Engineering a minibinder against a DUF5666 domain

The starting design was a helical minibinder of 85 residues that lay across strands and loops of its target, a DUF5666 domain-containing protein from Actinomycetes. All structures and binding outcomes described here were predicted by computation, and none was measured.

Target sequence: MRGTVAALLGCLVLTGCASDWQAEVTYEVTKVYDYKMSAGSDPVKRAQLELSGSAPSGVLAKDSLSPQTVDLADISGSAEVGDKVTCTAKQHSRGATQTNPVQTELSGCRKA

Starting binder: SPRLSKEKIIKGMKDIIAANEPDKFDKQLKIFLELMKNAPEEFTFDDFMDVMQKYAVLLKKNKIDVPIPFSSEKEIRRYFDFFLQ

A model of the two together, with the target as the first chain:
């Protein structure tokens, strides 16, 4: 029985490894809206992005790819509702120290 | 590491919800206050990230049609830093 306990402890340690994933992901702009961080703030334009097609292979957390929100100004081009937008999507799992769902960071967003 | 008080989080979320989605204020706030009911009085960034992700899930579950601004760590950090000021 001691060998079985040691094997379980080894498995728990190994499952704590950090992981990284990155891919180019194509989204559709489903909403463009004004957003304020407070009642006294000037509004900024934001876009809601929803996954277009299948998730890329190897994604760590499929459910966190979509939907996404970004500042409209961070999309190269003049994106409008219905436009396709391609972004670099990154996910990082901290392994054993991860206490919350893996999240997606978007960068380099551009009109397709 | 800086810690963010529960009071500042609740005040900031009320202000944001009122500023952006006033028509759905009561529903959004009710969900958020229920999450905060048993929350600690001081939040690390990881604590804040956890509650904001749970809030986003609950908005979806309750079919509250608002854009979900808490989809990334960068966005959640933006709110955390804003509420700290």
């Amino acid at each position: 029985m001691r060998g079985t306990v040691a094997a379980l402890l080894g498995c728990l340690v190994l499952t704590g490894c950090a992981s990284d994933w990155q891919a180019e992901v194509t989204y559709e702009v489903t909403k463009v809206y004004d957003y304020k961080m407070s009642a006294g703030s000037d509004p900024v334009k934001r876009a809601q992005l929803e996954l277009s097609g299948s998730a890329p292979s190897g994604v760590l957390a499929k459910d966190s790819l979509s939907p996404q929100t970004v500042d409209l100004a961070d999309i190269s081009g003049s994106a409008e509702v219905g436009d396709k937008v391609t972004c670099t999507a990154k996910q990082h799992s901290r392994g054993a120290t991860q206490t919350n769902p893996v999240q997606t960071e978007l960068s380099g967003c551009r009109k397709a | 590491s800086p810690r963010l008080s529960k009071e500042k989080i609740i005040k900031g979320m009320k202000d944001i919800i009122a500023a952006n989605e006033p028509d759905k204020f009561d529903k959004q706030l009710k969900i958020f206050l229920e999450l905060m009911k048993n929350a600690p009085e001081e939040f690390t960034f990881d604590d804040f990230m956890d509650v904001m992700q749970k809030y986003a899930v609950l908005l979806k579950k309750n079919k509250i049609d608002v854009p979900i601004p808490f989809s990334s760590e960068k966005e959640i950090r933006r709110y955390f830093d804003f509420f700290l000021q």

Binder helices 1 and 4 gathered around the target stretch from Tyr35 to Ser38, with the binder's Ile16, Tyr79 and Phe82 against target Met37. Helix 3 met the target loop around Asn100. The binder's following loop placed Pro67 beside target Lys31 and Tyr33, and Ser71 beside target Gln68. Binder Glu75 and Arg78 formed salt bridges with target Arg46 and Asp71, respectively.

The first candidate, I16Q+D46E, was predicted to bind better than the start. Binder Gln16 exchanged a nonpolar contact with target Met37 for a hydrogen bond to target Tyr35. On helix 3, Asp46 had only grazed target Asn100, whereas the longer Glu46 reached a salt bridge with target Arg94. Either new polar contact could have helped, and the candidate became the current lead.

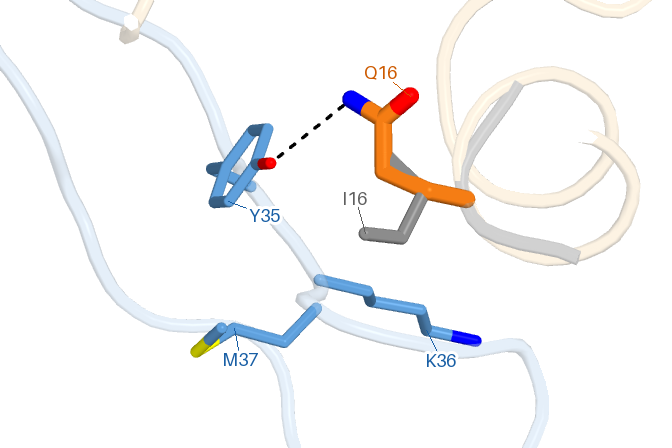
I16Q beside target Tyr35, Lys36 and Met37, with the old side chain gray, the new one orange and target residues blue. These views use one predicted model apiece and draw its polar contacts as dashes; only those that persist from model to model count as bonds in the text.

With D65Q+F70S, predicted affinity decreased. Binder loop position 65 made no lasting contact in either form, and Ser70 gave up the phenylalanine's light touch on target Gln103. Binder Asp15 and Ile68 also lost contacts, so the cost may have been indirect. Neither mutation was kept.

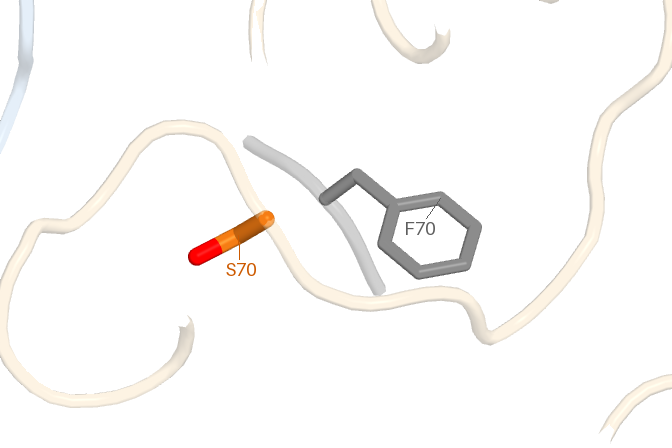
F70S, with no target residue near enough to be drawn.

The candidate Q53Y+F82V was expected to be a weaker binder than the current lead. Binder Tyr53 left target Pro101 but gained a hydrogen bond to target Glu105. On helix 4, Phe82 had covered target Met37 and Ser38, while the small valine scarcely reached Met37. That lost packing was a plausible cause, and the pair was dropped.

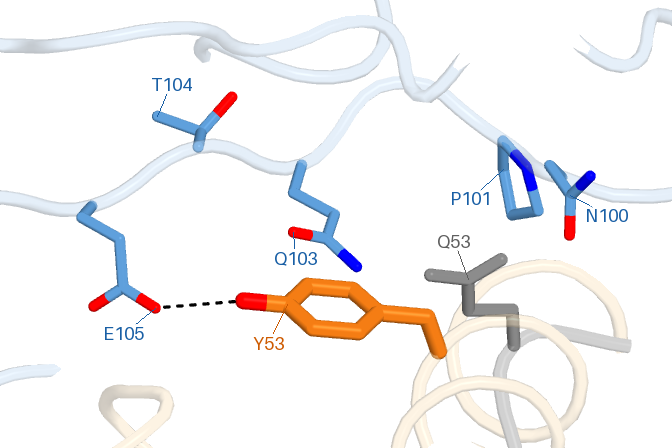
Q53Y near target Pro101, Gln103 and Glu105.

For D65Y+F82I, predicted affinity was lower, and the lead stood. Binder Tyr65 found no steady partner, and Ile82 kept target Met37 but lost Ser38. Hydrophobicity alone might not replace the reach of a phenyl ring, although the paired mutation left this uncertain.

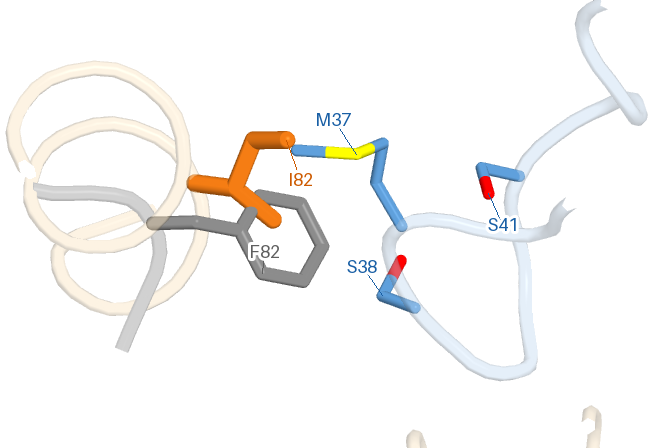
F82I beside target Met37, Ser38 and Ser41.

E75D+R78K left predicted affinity about the same and was not adopted. Both helix 4 mutations conserved charge, so binder Asp75 still paired with target Arg46, and binder Lys78 with target Asp71. These salt bridges appeared to tolerate a change in side-chain shape.

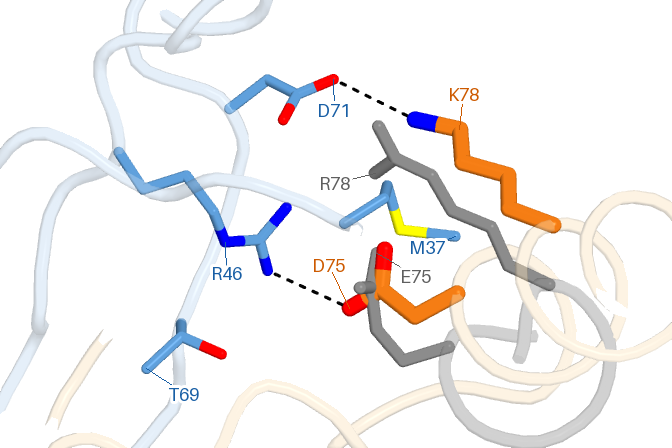
E75D+R78K with target Arg46 and Asp71.

S71A+E75N was predicted to bind about as well as the current lead. Binder Ala71 lost the hydroxyl bond to target Gln68 but made a backbone-to-backbone bond with target Thr104. Binder Asn75 traded the salt bridge for a hydrogen bond to the backbone of target Thr69. The new bonds may have offset the losses, and the lead was unchanged.

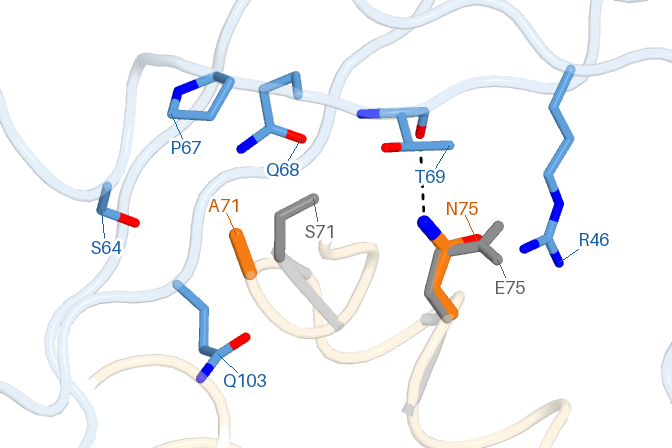
S71A+E75N among target Arg46, Gln68 and Thr69.

V57E+S71D was expected to reduce affinity and was set aside. Position 57 on binder helix 3 had no stable contact before or after. Binder Asp71 rested against target Gln68 and bonded to the backbone of target Thr69, in place of serine's bond to Gln68. Adding acids without positive partners may have been costly, but the contacts gave no clear explanation.

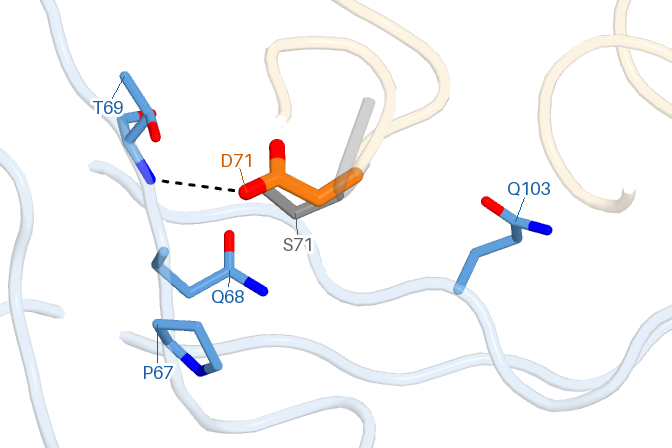
S71D near target Pro67, Gln68 and Thr69.

With E75D+Y79M, predicted affinity increased. Binder Asp75 preserved the salt bridge to target Arg46. Binder Met79 gave up the tyrosine's hydrogen bond and packing with target Tyr35 but stayed against target Met37, while binder Gln16 settled onto Tyr35. A flexible methionine may have suited this patch better than a bulky ring. The earlier neutral pair containing E75D pointed toward Y79M without isolating it. Both mutations entered the current lead.

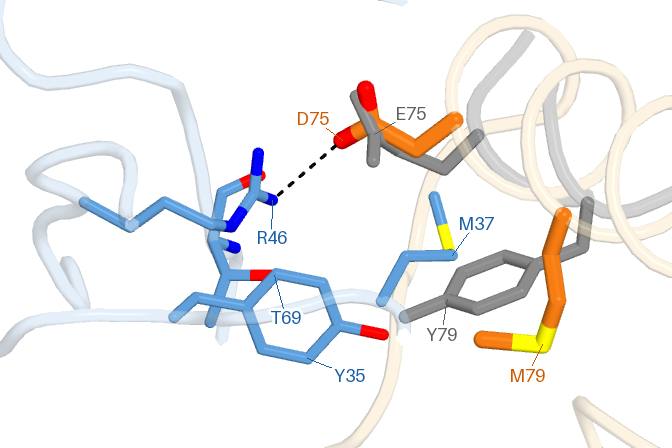
E75D+Y79M with target Tyr35, Met37 and Arg46.

Q53F+F70E made no appreciable difference to predicted affinity and was not retained. Binder Phe53 lost the hydrogen bond to target Gln103 and leaned on target Asn100. In this lead, binder Phe70 lay against target Tyr35, Met37 and Arg46. Glutamate lost Met37 but added a hydrogen bond to Tyr35 and a salt bridge to Arg46, so gains and losses may have balanced.

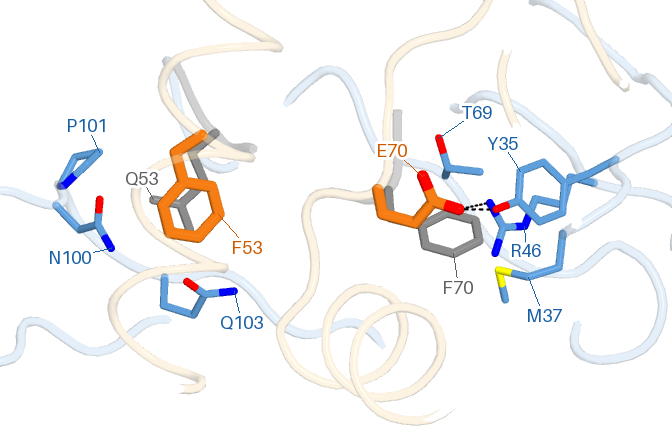
Q53F+F70E with target Tyr35, Arg46, Asn100 and Gln103.

M49S+P67Y was expected to bind much like the current lead, which stayed in place. Binder Ser49 lost the methionine's faint contacts with target Asn100 and Gln103. Binder Tyr67 kept target Tyr33 and added packing and a hydrogen bond with target Lys31, but that lysine lost its salt bridge to binder Asp65, perhaps cancelling any benefit.

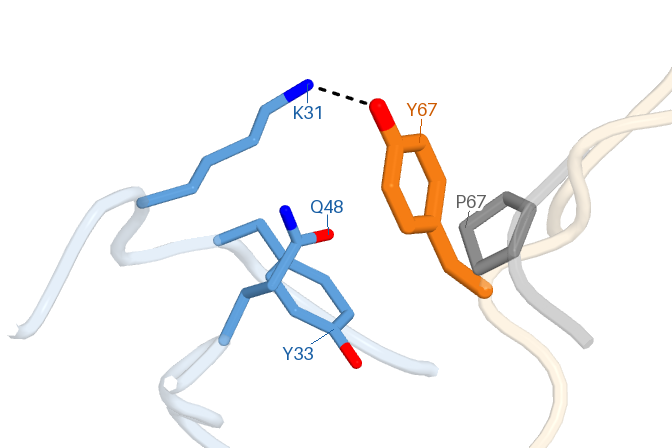
P67Y beside target Lys31, Tyr33 and Gln48, with the old binder overlaid on the new pose.

For A19I+D65W, predicted affinity was essentially unchanged. Binder Ile19 extended alanine's contact with target Ser38 to Lys36 and Ala39. Binder Trp65 replaced the salt bridge with packing across target Lys31, Tyr33 and Gln48, plus a hydrogen bond to Gln48. Binder Asn20 and Ile68 lost contacts, however, which may have offset the broader coverage. The pair was left out.

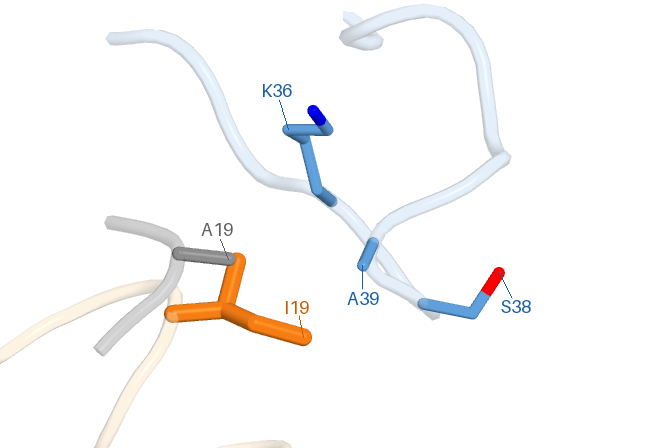
A19I with target Lys36, Ser38 and Ala39.

Q53N+P67N was expected to be a stronger binder. The shorter Asn53 kept the hydrogen bond to target Gln103, and binder Asn67 bonded to target Lys31 while staying against Tyr33. Binder Pro69 now touched target Tyr35 and bonded through its backbone to target Arg46, and binder Glu46 bonded to target Asn100, although binder Asp65 and Ile68 lost contacts. Removing a rigid proline may have let the loop settle differently, but the two mutations were not separated. This candidate became the current lead.

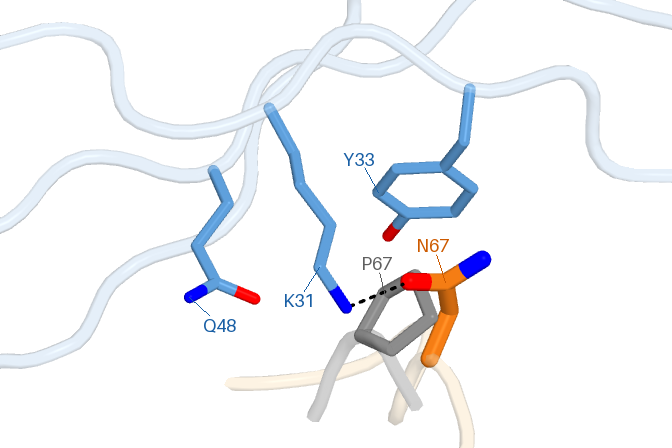
P67N beside target Lys31, Tyr33 and Gln48.

Q28L+I68V was predicted to bind worse and was discarded. Position 28 on binder helix 2 had no steady contact either way, and both isoleucine and valine at 68 only brushed the target. The bond from binder Pro69 to target Arg46 disappeared, as did the contact of binder Met79 with target Met37, suggesting an indirect effect on the fit.

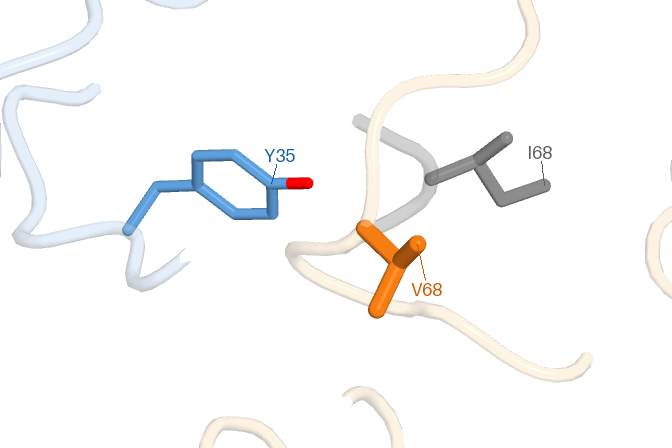
I68V near target Tyr35, with the old binder overlaid on the new pose.

With N67S+F82H, predicted affinity decreased sharply, and the lead was retained. Binder Ser67 stayed against target Tyr33 but no longer bonded to Lys31, and the backbone bond from binder Pro69 was lost. The more polar His82 kept target Met37 but not Ser38. Either site could have contributed.

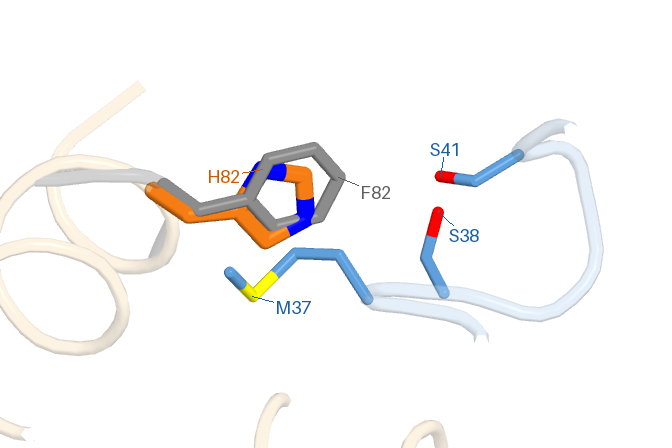
F82H beside target Met37, Ser38 and Ser41.

D50N+K60R had little effect on predicted affinity and was not carried forward. Binder residue 50 bonded to target Asn100 through its backbone, which asparagine could do as well as aspartate. Further along helix 3, Arg60 merely skimmed target Pro67, as the lysine had.

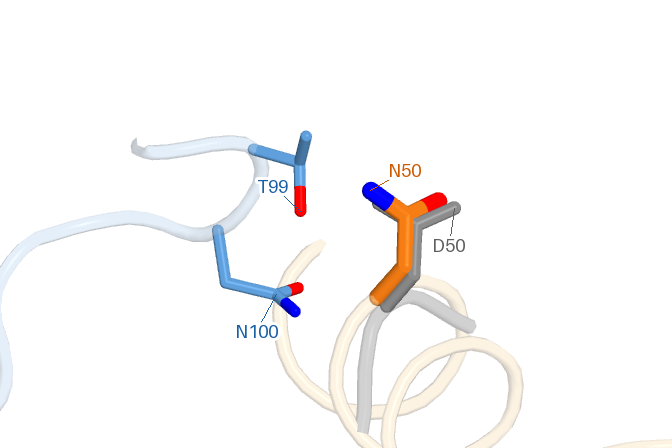
D50N near target Thr99 and Asn100.

N67Y+S71A was predicted to bind far worse than the current lead and was rejected. Binder Tyr67 lay against target Tyr33 and made a backbone bond to it, but lost the bond to target Lys31. Binder Ala71 lost serine's bonds to target Gln68 and Thr69, and binder Pro69 again released target Arg46. Both new residues had been tolerated in earlier leads, so their cost seemed to depend on the surrounding loop.

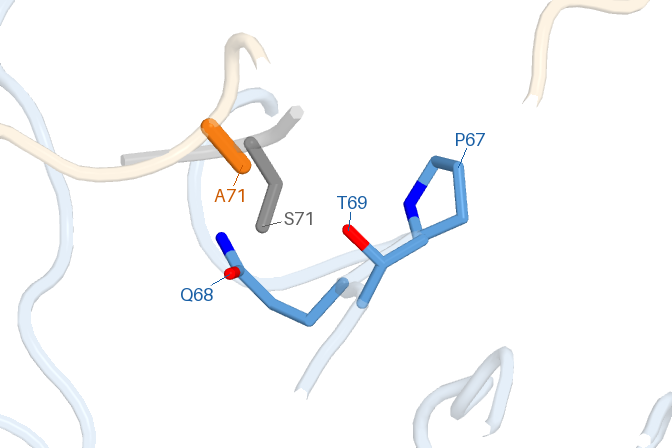
S71A with target Pro67, Gln68 and Thr69.

For N67L+F70A, predicted affinity was much lower, and neither mutation was kept. Binder Leu67 resembled asparagine in size and still met target Tyr33, but had no amide to bond with target Lys31. Binder Ala70 lost a marginal contact with target Thr69, while binder Pro69 parted from target Tyr35 and Arg46, consistent with a disturbed loop.

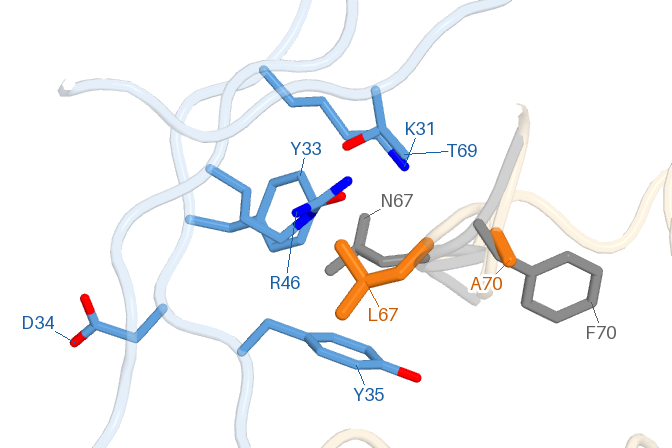
N67L+F70A among target Lys31, Tyr33, Tyr35, Arg46 and Thr69.

The best design overall was therefore the Q53N+P67N candidate, which carried I16Q+D46E+Q53N+P67N+E75D+Y79M. It was predicted to bind far better than the start, with a confidently modelled interface.

Final binder: SPRLSKEKIIKGMKDQIAANEPDKFDKQLKIFLELMKNAPEEFTFEDFMDVMNKYAVLLKKNKIDVNIPFSSEKDIRRMFDFFLQ

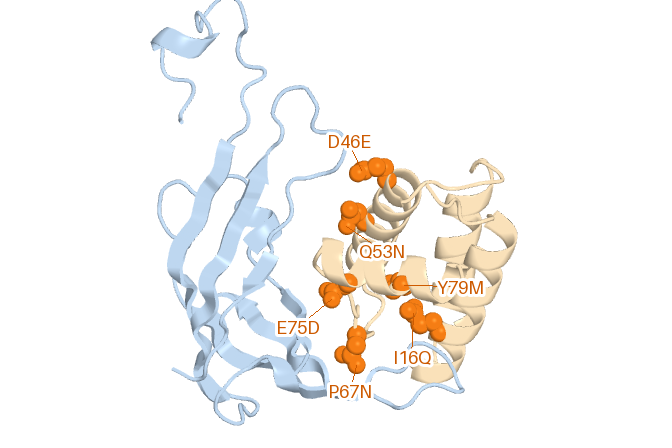
The final complex, with the target pale blue, the binder pale orange and side chains that differ from the start as orange spheres.

The predictions favored a binder that covered target Met37 with nonpolar side chains, a flexible Met79 and a Phe82 large enough to reach target Ser38 as well. Around that patch they favored polar partners: binder Gln16 and Asn20 for target Tyr35 and Lys36, binder Glu46 and Asn53 for target Asn100 and Gln103, and a Ser71 hydroxyl for target Gln68 and Thr69. An acid at binder position 75 and a base at 78 complemented target Arg46 and Asp71, although the acid was dispensable in one candidate. In the binder loop, the preferred arrangement joined Asn67 to target Lys31 and the Pro69 backbone to target Arg46. A bond to Lys31 did not appear sufficient by itself.

Because mutations came in pairs, the cautions remained inferences. The predictions argued against shrinking Phe82, replacing Asn67, adding acids without partners, or trimming binder Ile68 and Phe70, which may have shaped the loop even when they hardly met the target.